Designing a minibinder against pantoate--beta-alanine ligase

The target is pantoate--beta-alanine ligase from Campylobacter jejuni, an enzyme of pantothenate synthesis. The site is a surface of helices and loops that mixes hydrophobic and charged side chains. The binder is an 85-residue minibinder with two helices.

Target sequence: MQVITSVKEAKQIVKDWKSHQLSIGYVPTMGFLHDGHLSLVKNAKTQDKVIVSIFVNPMQFGPNEDFSSYPRDLERDIKMCQDNGVDMVFIPDAAQMYLKNFSTYVDMNTITDKLCGAKRLGHFRGVCTVLAKFFNILNPDIVYMGQKDAQQCVVVRHMVDDLNFDLKIQICPIIREEDGLAKSSRNVYLTKKKEKRH

Starting binder: QESEEDREERRAEDRAAIAELEEERVNAQVMIRVFERENAELRASGDDSEYNRRSMRRNSELIALLLEWAADTERDIAIYRRRLQ

A model of the two together, with the target as the first chain:
């Protein structure tokens, strides 16, 4: 498994795989992995190569959102990827994704214009922009997303159609906790924090 | 045994989760109405092209996804509300 932090190196590896006609399954994440993410990785193993990205995207966080406190455990995440047969873990920093003079965005109207709350302004522009960048860097054949993020699945599938990306969005079933709640990185983080205190 | 501070923190987190889920449920209904309107307009146009049939099929699939997600959201809200009782 290769752990890649450089956009240039990631593009070179992907170019090499494509030159050998290898298919790429891609799982975009913000890290702090759990069984829901691993389920996506297992589905992606139908492809020749599996990429997981770990990137807490600053562009999709509003001023009142918890960007700095978003749970992070990179060593744990890398080990989970290795144990599950991931071929590349791509971990760019924000400075490589958004250069000093970055001024280009992918936005979506109509679907997102009438939404309320924290996701009304700029959230899905941040999602569309970062995923468009990852699609251009990683050149995946199939992108795997969880049904738990249904709004994001809808927006991303619509963007892929509108922008003529040569890839498929595969939506995978929700993974649930013992109490019936959908798994999330926040819930996993809170549970682990409570266990450490005891 | 959960301390009183731990219980208060959990209850505050559960109330915040409910508020977020209720907002997401409203947004799902907004998205559903957009796709339903698009399909109604496509039907009224009388355009029977393969492109329009694929567009309507995609919209119907996305509506189904949003409806299932809205039901899941109500399920999660109910779980959080029971924990607060």
């Amino acid at each position: 498994m290769q752990v890649i932090t450089s956009v240039k190196e990631a593009k070179q590896i992907v170019k090499d795989w494509k030159s050998h006609q290898l298919s790429i399954g891609y799982v975009p994440t913000m890290g702090f992995l759990h069984d829901g993410h691993l389920s996506l990785v297992k589905n992606a193993k139908t492809q020749d190569k599996v990429i997981v990205s770990i990137f807490v995207n600053p562009m999709q966080f509003g001023p009142n959102e918890d960007f700095s406190s978003y749970p992070r455990d990179l060593e744990r995440d890398i080990k989970m990827c290795q144990d599950n047969g991931v071929d590349m873990v791509f971990i760019p920093d924000a400075a490589q994704m958004y250069l000093k003079n970055f001024s280009t965005y992918v936005d979506m109207n109509t679907i997102t214009d009438k939404l309320c709350g924290a996701k009304r302004l700029g959230h899905f522009r941040g999602v569309c922009t970062v995923l468009a960048k990852f699609f251009n860097i990683l050149n995946p054949d199939i992108v795997y997303m969880g049904q738990k993020d249904a709004q994001q699945c809808v927006v991303v599938r619509h963007m892929v159609d509108d922008l003529n990306f040569d890839l498929k969005i595969q939506i995978c079933p929700i993974i649930r906790e013992e109490d019936g709640l959908a798994k999330s990185s926040r819930n996993v983080y809170l549970t682990k924090k409570k266990e450490k205190r005891h | 045994q959960e301390s009183e501070e731990d219980r208060e923190e959990r209850r505050a987190e559960d109330r915040a989760a409910i508020a977020e889920l209720e907002e997401e449920r409203v947004n799902a209904q907004v998205m559903i109405r957009v796709f339903e309107r698009e399909n109604a307009e496509l039907r009224a146009s009388g355009d029977d092209s393969e492109y329009n049939r694929r567009s309507m099929r995609r919209n119907s699939e996305l509506i189904a996804l949003l409806l299932e997600w809205a039901a899941d959201t109500e399920r999660d809200i109910a779980i959080y509300r029971r924990r607060l009782q």

All structures and binding outcomes here are computed, not measured. Every mutation is in the binder, and every residue numbered above 100 belongs to the target. Each round builds on the best design so far and is compared with it.

Round 1 changes methionine 31 to asparagine and leucine 66 to methionine: a far worse binder, by prediction. Met31 originally packs against Ile111, Leu115 and Gln151, and Leu66 against Val154. The variant has no reliable pose, so its contacts are unknown. A short, polar asparagine plausibly suits this greasy patch poorly, though either mutation could be responsible.

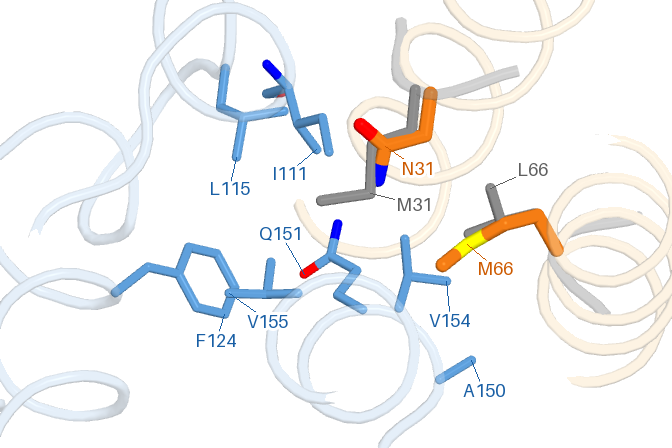
Methionine 31 to asparagine and leucine 66 to methionine, overlaid on the earlier pose, with old side chains gray, new ones orange and target residues, including Ile111, Leu115 and Val154, blue. These views use one predicted model apiece and draw its polar contacts as dashes; only those that persist from model to model count as bonds in the text.

Round 2 changes phenylalanine 35 to leucine, arginine 58 to tryptophan, glutamate 68 to glutamine and arginine 75 to histidine. The model suggests that this lowers affinity. Leu35 keeps Ile111 but no longer reaches Val154 or His158. Trp58 lies against Arg157 and Asp161 but, being uncharged, gives up the salt bridge to Asp161. Gln68 loses a hydrogen bond to Gln147, and His75 only grazes Arg176.

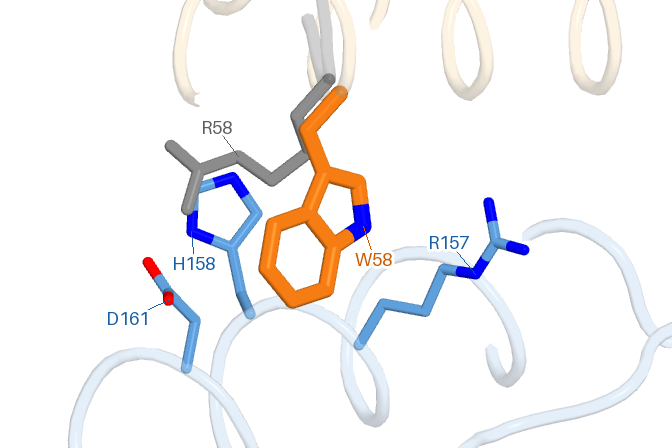
Arginine 58 to tryptophan, beside Arg157, His158 and Asp161.

Round 3 changes glutamine 1 to aspartate, glutamate 61 to valine, glutamate 68 to threonine and tyrosine 80 to phenylalanine. My guess from the prediction is that binding weakens. Position 1 stays free, and Phe80 still rests on Leu181. The likelier costs are polar: Val61 cannot form the salt bridge to Arg157, Thr68 loses the bond to Gln147, and Arg83 releases Asp179.

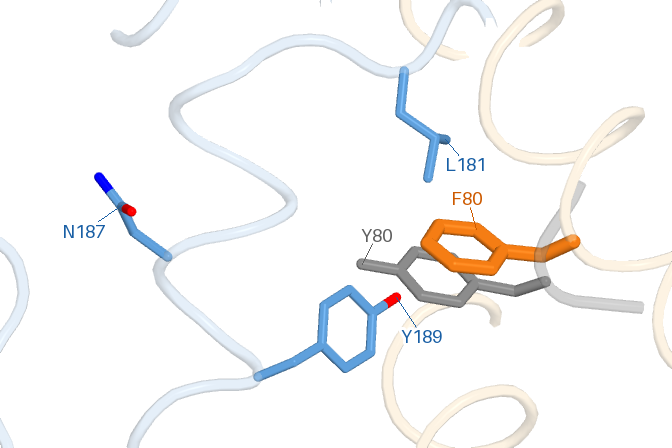
Tyrosine 80 to phenylalanine, beside Leu181, Asn187 and Tyr189.

Round 4 changes arginine 37 to methionine and arginine 58 to threonine: a worse predicted binder. Met37 removes a positive charge near Lys114, which ought to help, but makes no lasting contact. Thr58 loses both the Asp161 salt bridge and the packing on His158, and Phe35 also leaves His158. Position 58 seems to need arginine's charge and reach.

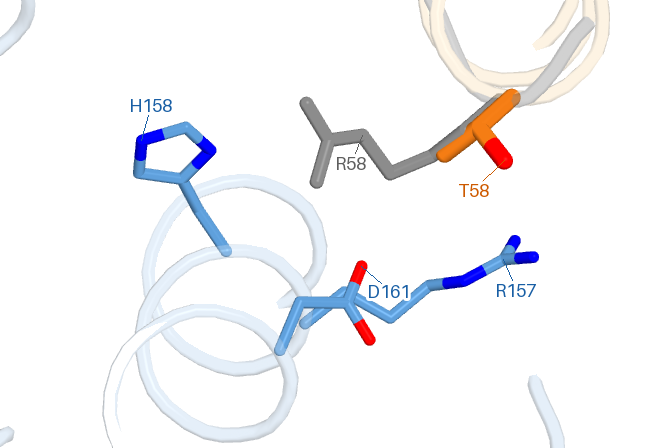
Arginine 58 to threonine, beside Arg157, His158 and Asp161.

Round 5 changes leucine 65 to arginine and leucine 66 to proline. The model puts affinity far lower than before and finds no dependable pose. The leucines originally cover Gln147, Ile171 and Val154. Arginine brings charge to a largely hydrophobic spot, and proline, lacking a backbone amide hydrogen, probably disrupts the second helix.

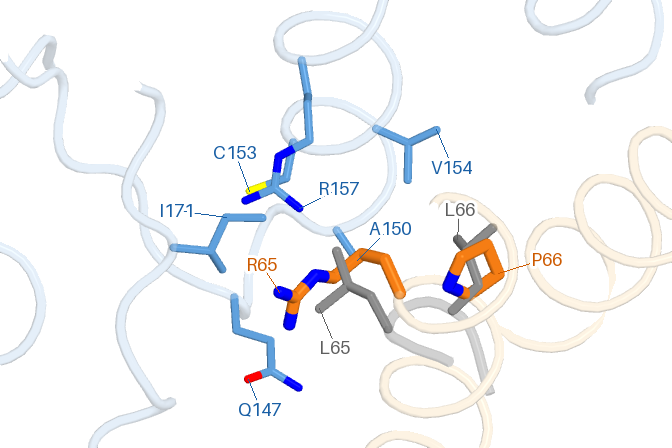
Leucine 65 to arginine and leucine 66 to proline, near Gln147, Val154 and Ile171.

Round 6 changes glutamate 2 to arginine, glutamate 23 to arginine, valine 30 to serine and arginine 75 to leucine. I expect from the model that binding weakens. Glu23 packs on Cys116 and Gly117 and hydrogen-bonds to the Gly117 backbone, whereas Arg23 holds neither. Ser30 hardly reaches Leu115, and Val26 and Asn27 release Cys116. Leu75 stays on Arg176 and position 2 remains free, so loosening along the Cys116 loop is the likelier cause.

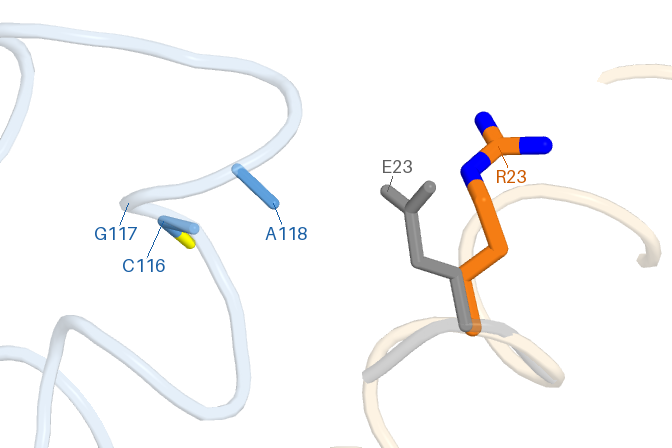
Glutamate 23 to arginine, beside Cys116, Gly117 and Ala118.

Round 7 changes glutamate 13 to tyrosine, asparagine 27 to aspartate, alanine 28 to asparagine and arginine 75 to glutamine: a worse binder in the model. Tyr13 gains contacts with Arg186, Asn187 and Leu190, and Asp27 adds a salt bridge to Arg120. Asn28 changes little. Meanwhile Gln75 slips off Arg176, Glu23 off Gly117, Glu24 off Gln151 and Phe35 off His158. These losses may outweigh the gains, but the contacts give no clear explanation.

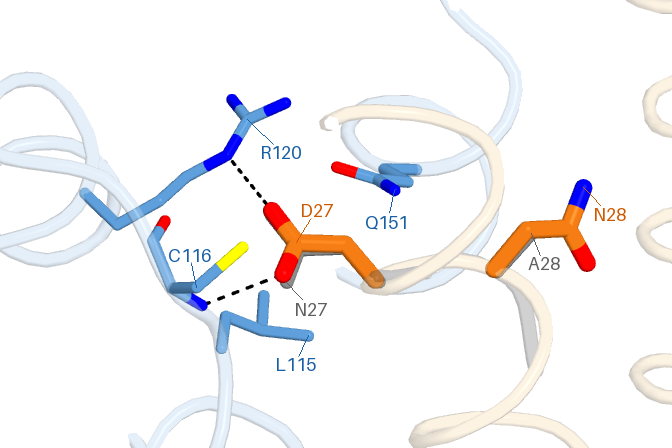
Asparagine 27 to aspartate and alanine 28 to asparagine, near Leu115, Cys116, Arg120 and Gln151.

Round 8 changes glutamate 24 to alanine and asparagine 27 to methionine. The model suggests that affinity falls. Met27 still packs on Leu115 but lacks the polar group that bonds to the Cys116 backbone. The backbone hydrogen bond from position 24 to Gln151 disappears, and Glu23 leaves the loop. These small polar contacts may hold the first helix in register.

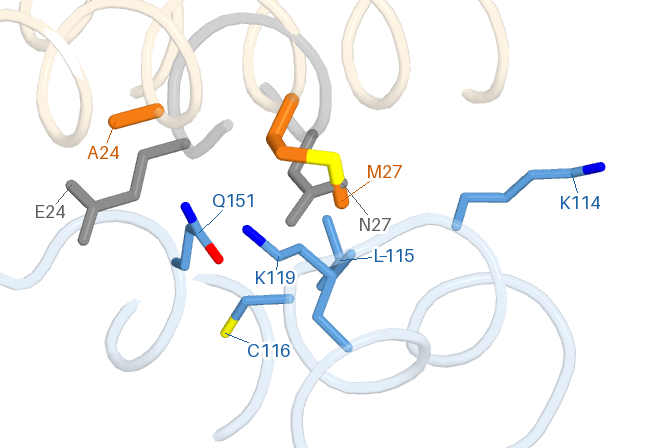
Glutamate 24 to alanine and asparagine 27 to methionine, near Leu115, Cys116 and Gln151.

Round 9 changes glutamate 2 to asparagine, glutamate 23 to aspartate, asparagine 27 to histidine and arginine 58 to glutamate. My reading of the prediction is that binding weakens greatly. No trustworthy pose emerges, but Glu58 would face the like charge of Asp161, and the shorter Asp23 and bulkier His27 may fit the Cys116 loop poorly. The starting design remains the best design so far.

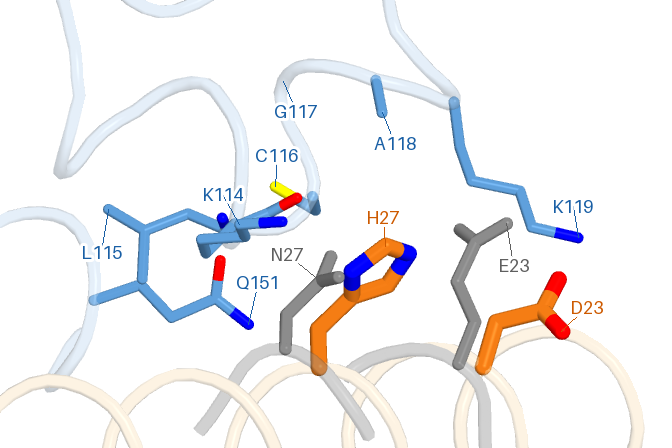
Glutamate 23 to aspartate and asparagine 27 to histidine, near Leu115, Cys116 and Gly117.

Round 10 changes arginine 10 to glutamine and tryptophan 69 to glycine: a far better predicted binder. Gly69 gives up tryptophan's packing on Ala150 and Gln151 and its bond to the Lys148 backbone, and positions 65 and 68 lose their hold on Gln147. But Gln10 hydrogen-bonds to Lys194, which arginine hardly touched, while Glu2 pairs with Lys194, Glu5 with Arg197, and Gln1 bonds to His198. Removing a positive charge, a bulky ring or both may let the binder settle against this basic helix. Both mutations carry forward.

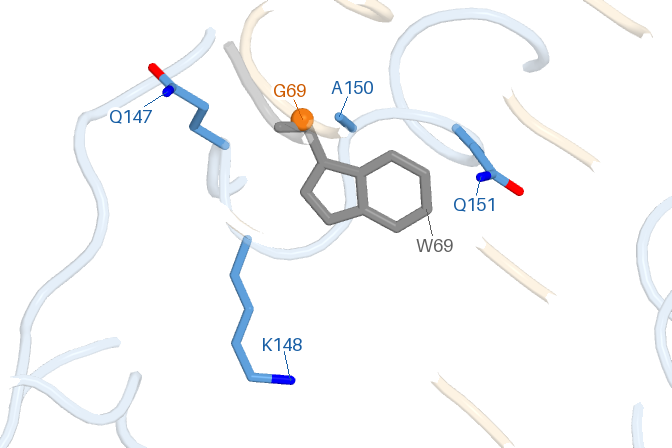
Tryptophan 69 to glycine, beside Gln147, Lys148, Ala150 and Gln151.

Round 11 changes glutamate 13 to arginine and glutamate 68 to phenylalanine. The model suggests lower affinity than before. Phe68 packs on Gln147, and Arg13 keeps Leu190, but the salt bridge that Glu13 now makes with Arg186 goes. Gln1, Glu5 and Asp6 also lose contacts, so positive charge probably suits this end poorly. Neither mutation is kept.

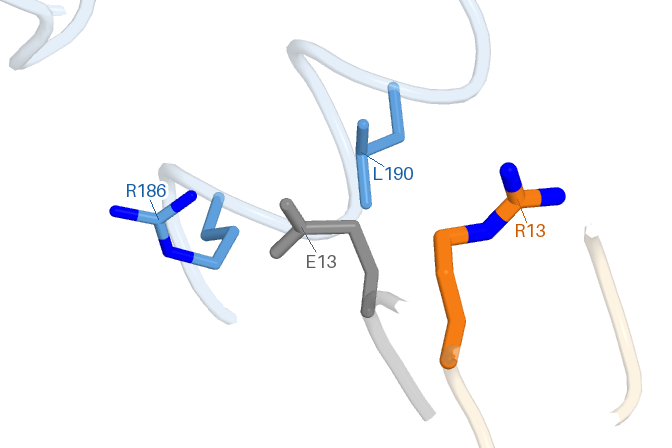
Glutamate 13 to arginine, beside Arg186 and Leu190.

Round 12 changes glutamate 13 to phenylalanine and arginine 54 to histidine. My guess, following the model, is that binding strengthens. Phe13 trades the salt bridge for packing across Arg186, Asn187 and Leu190. His54 hydrogen-bonds to Asp161, where arginine had no stable contact. Either may help; the similar Tyr13 of round 7 shows that a ring there guarantees nothing. This becomes the best design so far.

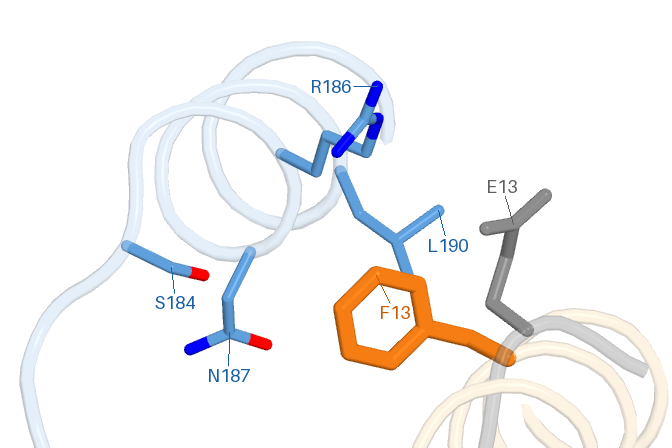
Glutamate 13 to phenylalanine, beside Arg186, Asn187 and Leu190.

Round 13 changes alanine 16 to arginine and valine 30 to alanine: no appreciable change in predicted binding. Position 16 stays clear of the target. Ala30 loses most of valine's packing on Lys114 and Leu115, so that packing appears dispensable, and Ser30 may not have been the problem in round 6. Neither mutation is kept.

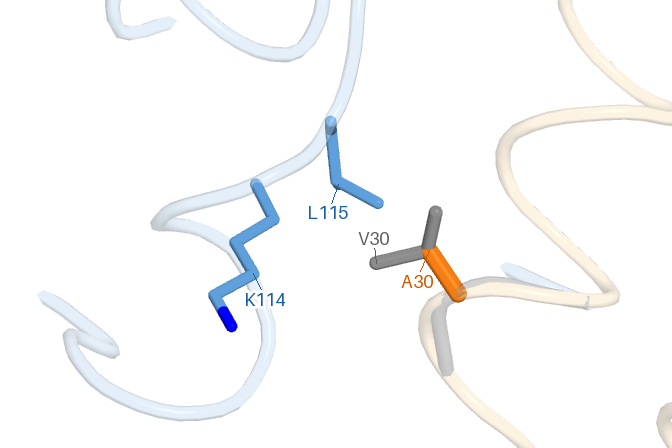
Valine 30 to alanine, beside Lys114 and Leu115.

Round 14 changes glutamate 23 to valine and valine 34 to threonine. The model leaves affinity about where it was. By now Glu23 only packs on Cys116, which valine can also do. Thr34 rests on Thr110, where valine rested on Ile111. The best design so far stands.

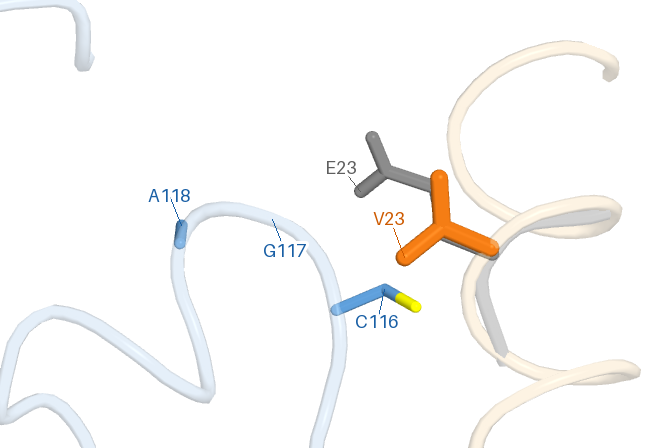
Glutamate 23 to valine, beside Cys116, Gly117 and Ala118.

Round 15 changes valine 34 to threonine, glutamate 38 to glutamine, leucine 62 to serine and glutamate 68 to glutamine. I take the prediction to mean that binding strengthens. Ser62 keeps Val154 and exchanges packing on Arg157 and His158 for a hydrogen bond to His158, while Asp76 gains one to the Ala182 backbone. Thr34 again meets Thr110, and both glutamines remain marginal. The new hydrogen bonds may explain the gain, but no mutation is tested alone. All four are kept.

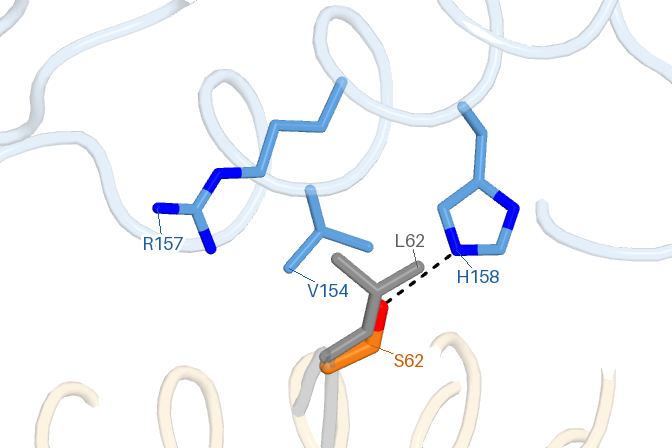
Leucine 62 to serine, beside Val154, Arg157 and His158.

The round 15 design is the best overall, with a confidently modeled interface and far better predicted binding than the start.

Final binder: QESEEDREEQRAFDRAAIAELEEERVNAQVMIRTFERQNAELRASGDDSEYNRHSMRRNSESIALLLQGAADTERDIAIYRRRLQ

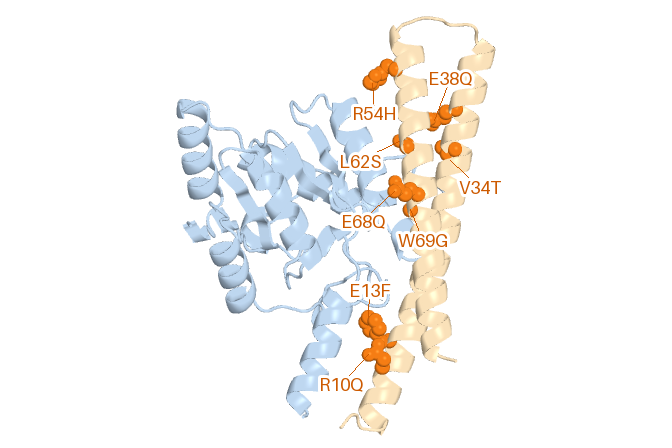
The final complex, with the target pale blue, the binder pale orange and mutated side chains as orange spheres.

What does this target want? The predictions favor a hydrophobic center, with Met31, Phe35, Leu65 and Leu66 covering Ile111, Leu115, Val154 and Ile171. Around it they favor Asn27 bonding to the Cys116 backbone, Arg58 pairing with Asp161 and Asp162, and His54 and Ser62 bonding to Asp161 and His158. Asp72 and Asp76 pair with Arg176, while Ile79 and Tyr80 cover Leu181. Facing the basic helix of Lys193, Lys194 and Arg197, they favor acids at 2, 5, 6 and 9 and neutral Gln10, together with Phe13 over Leu190 and a small residue at 69.

The predictions argue against arginine at 10, 13 or 23, replacing Arg58, polar or charged residues at 31 and 65, and proline within the second helix. Positions 16, 30 and 34 look tolerant. Because the mutations always come in groups, each single-position preference remains an inference.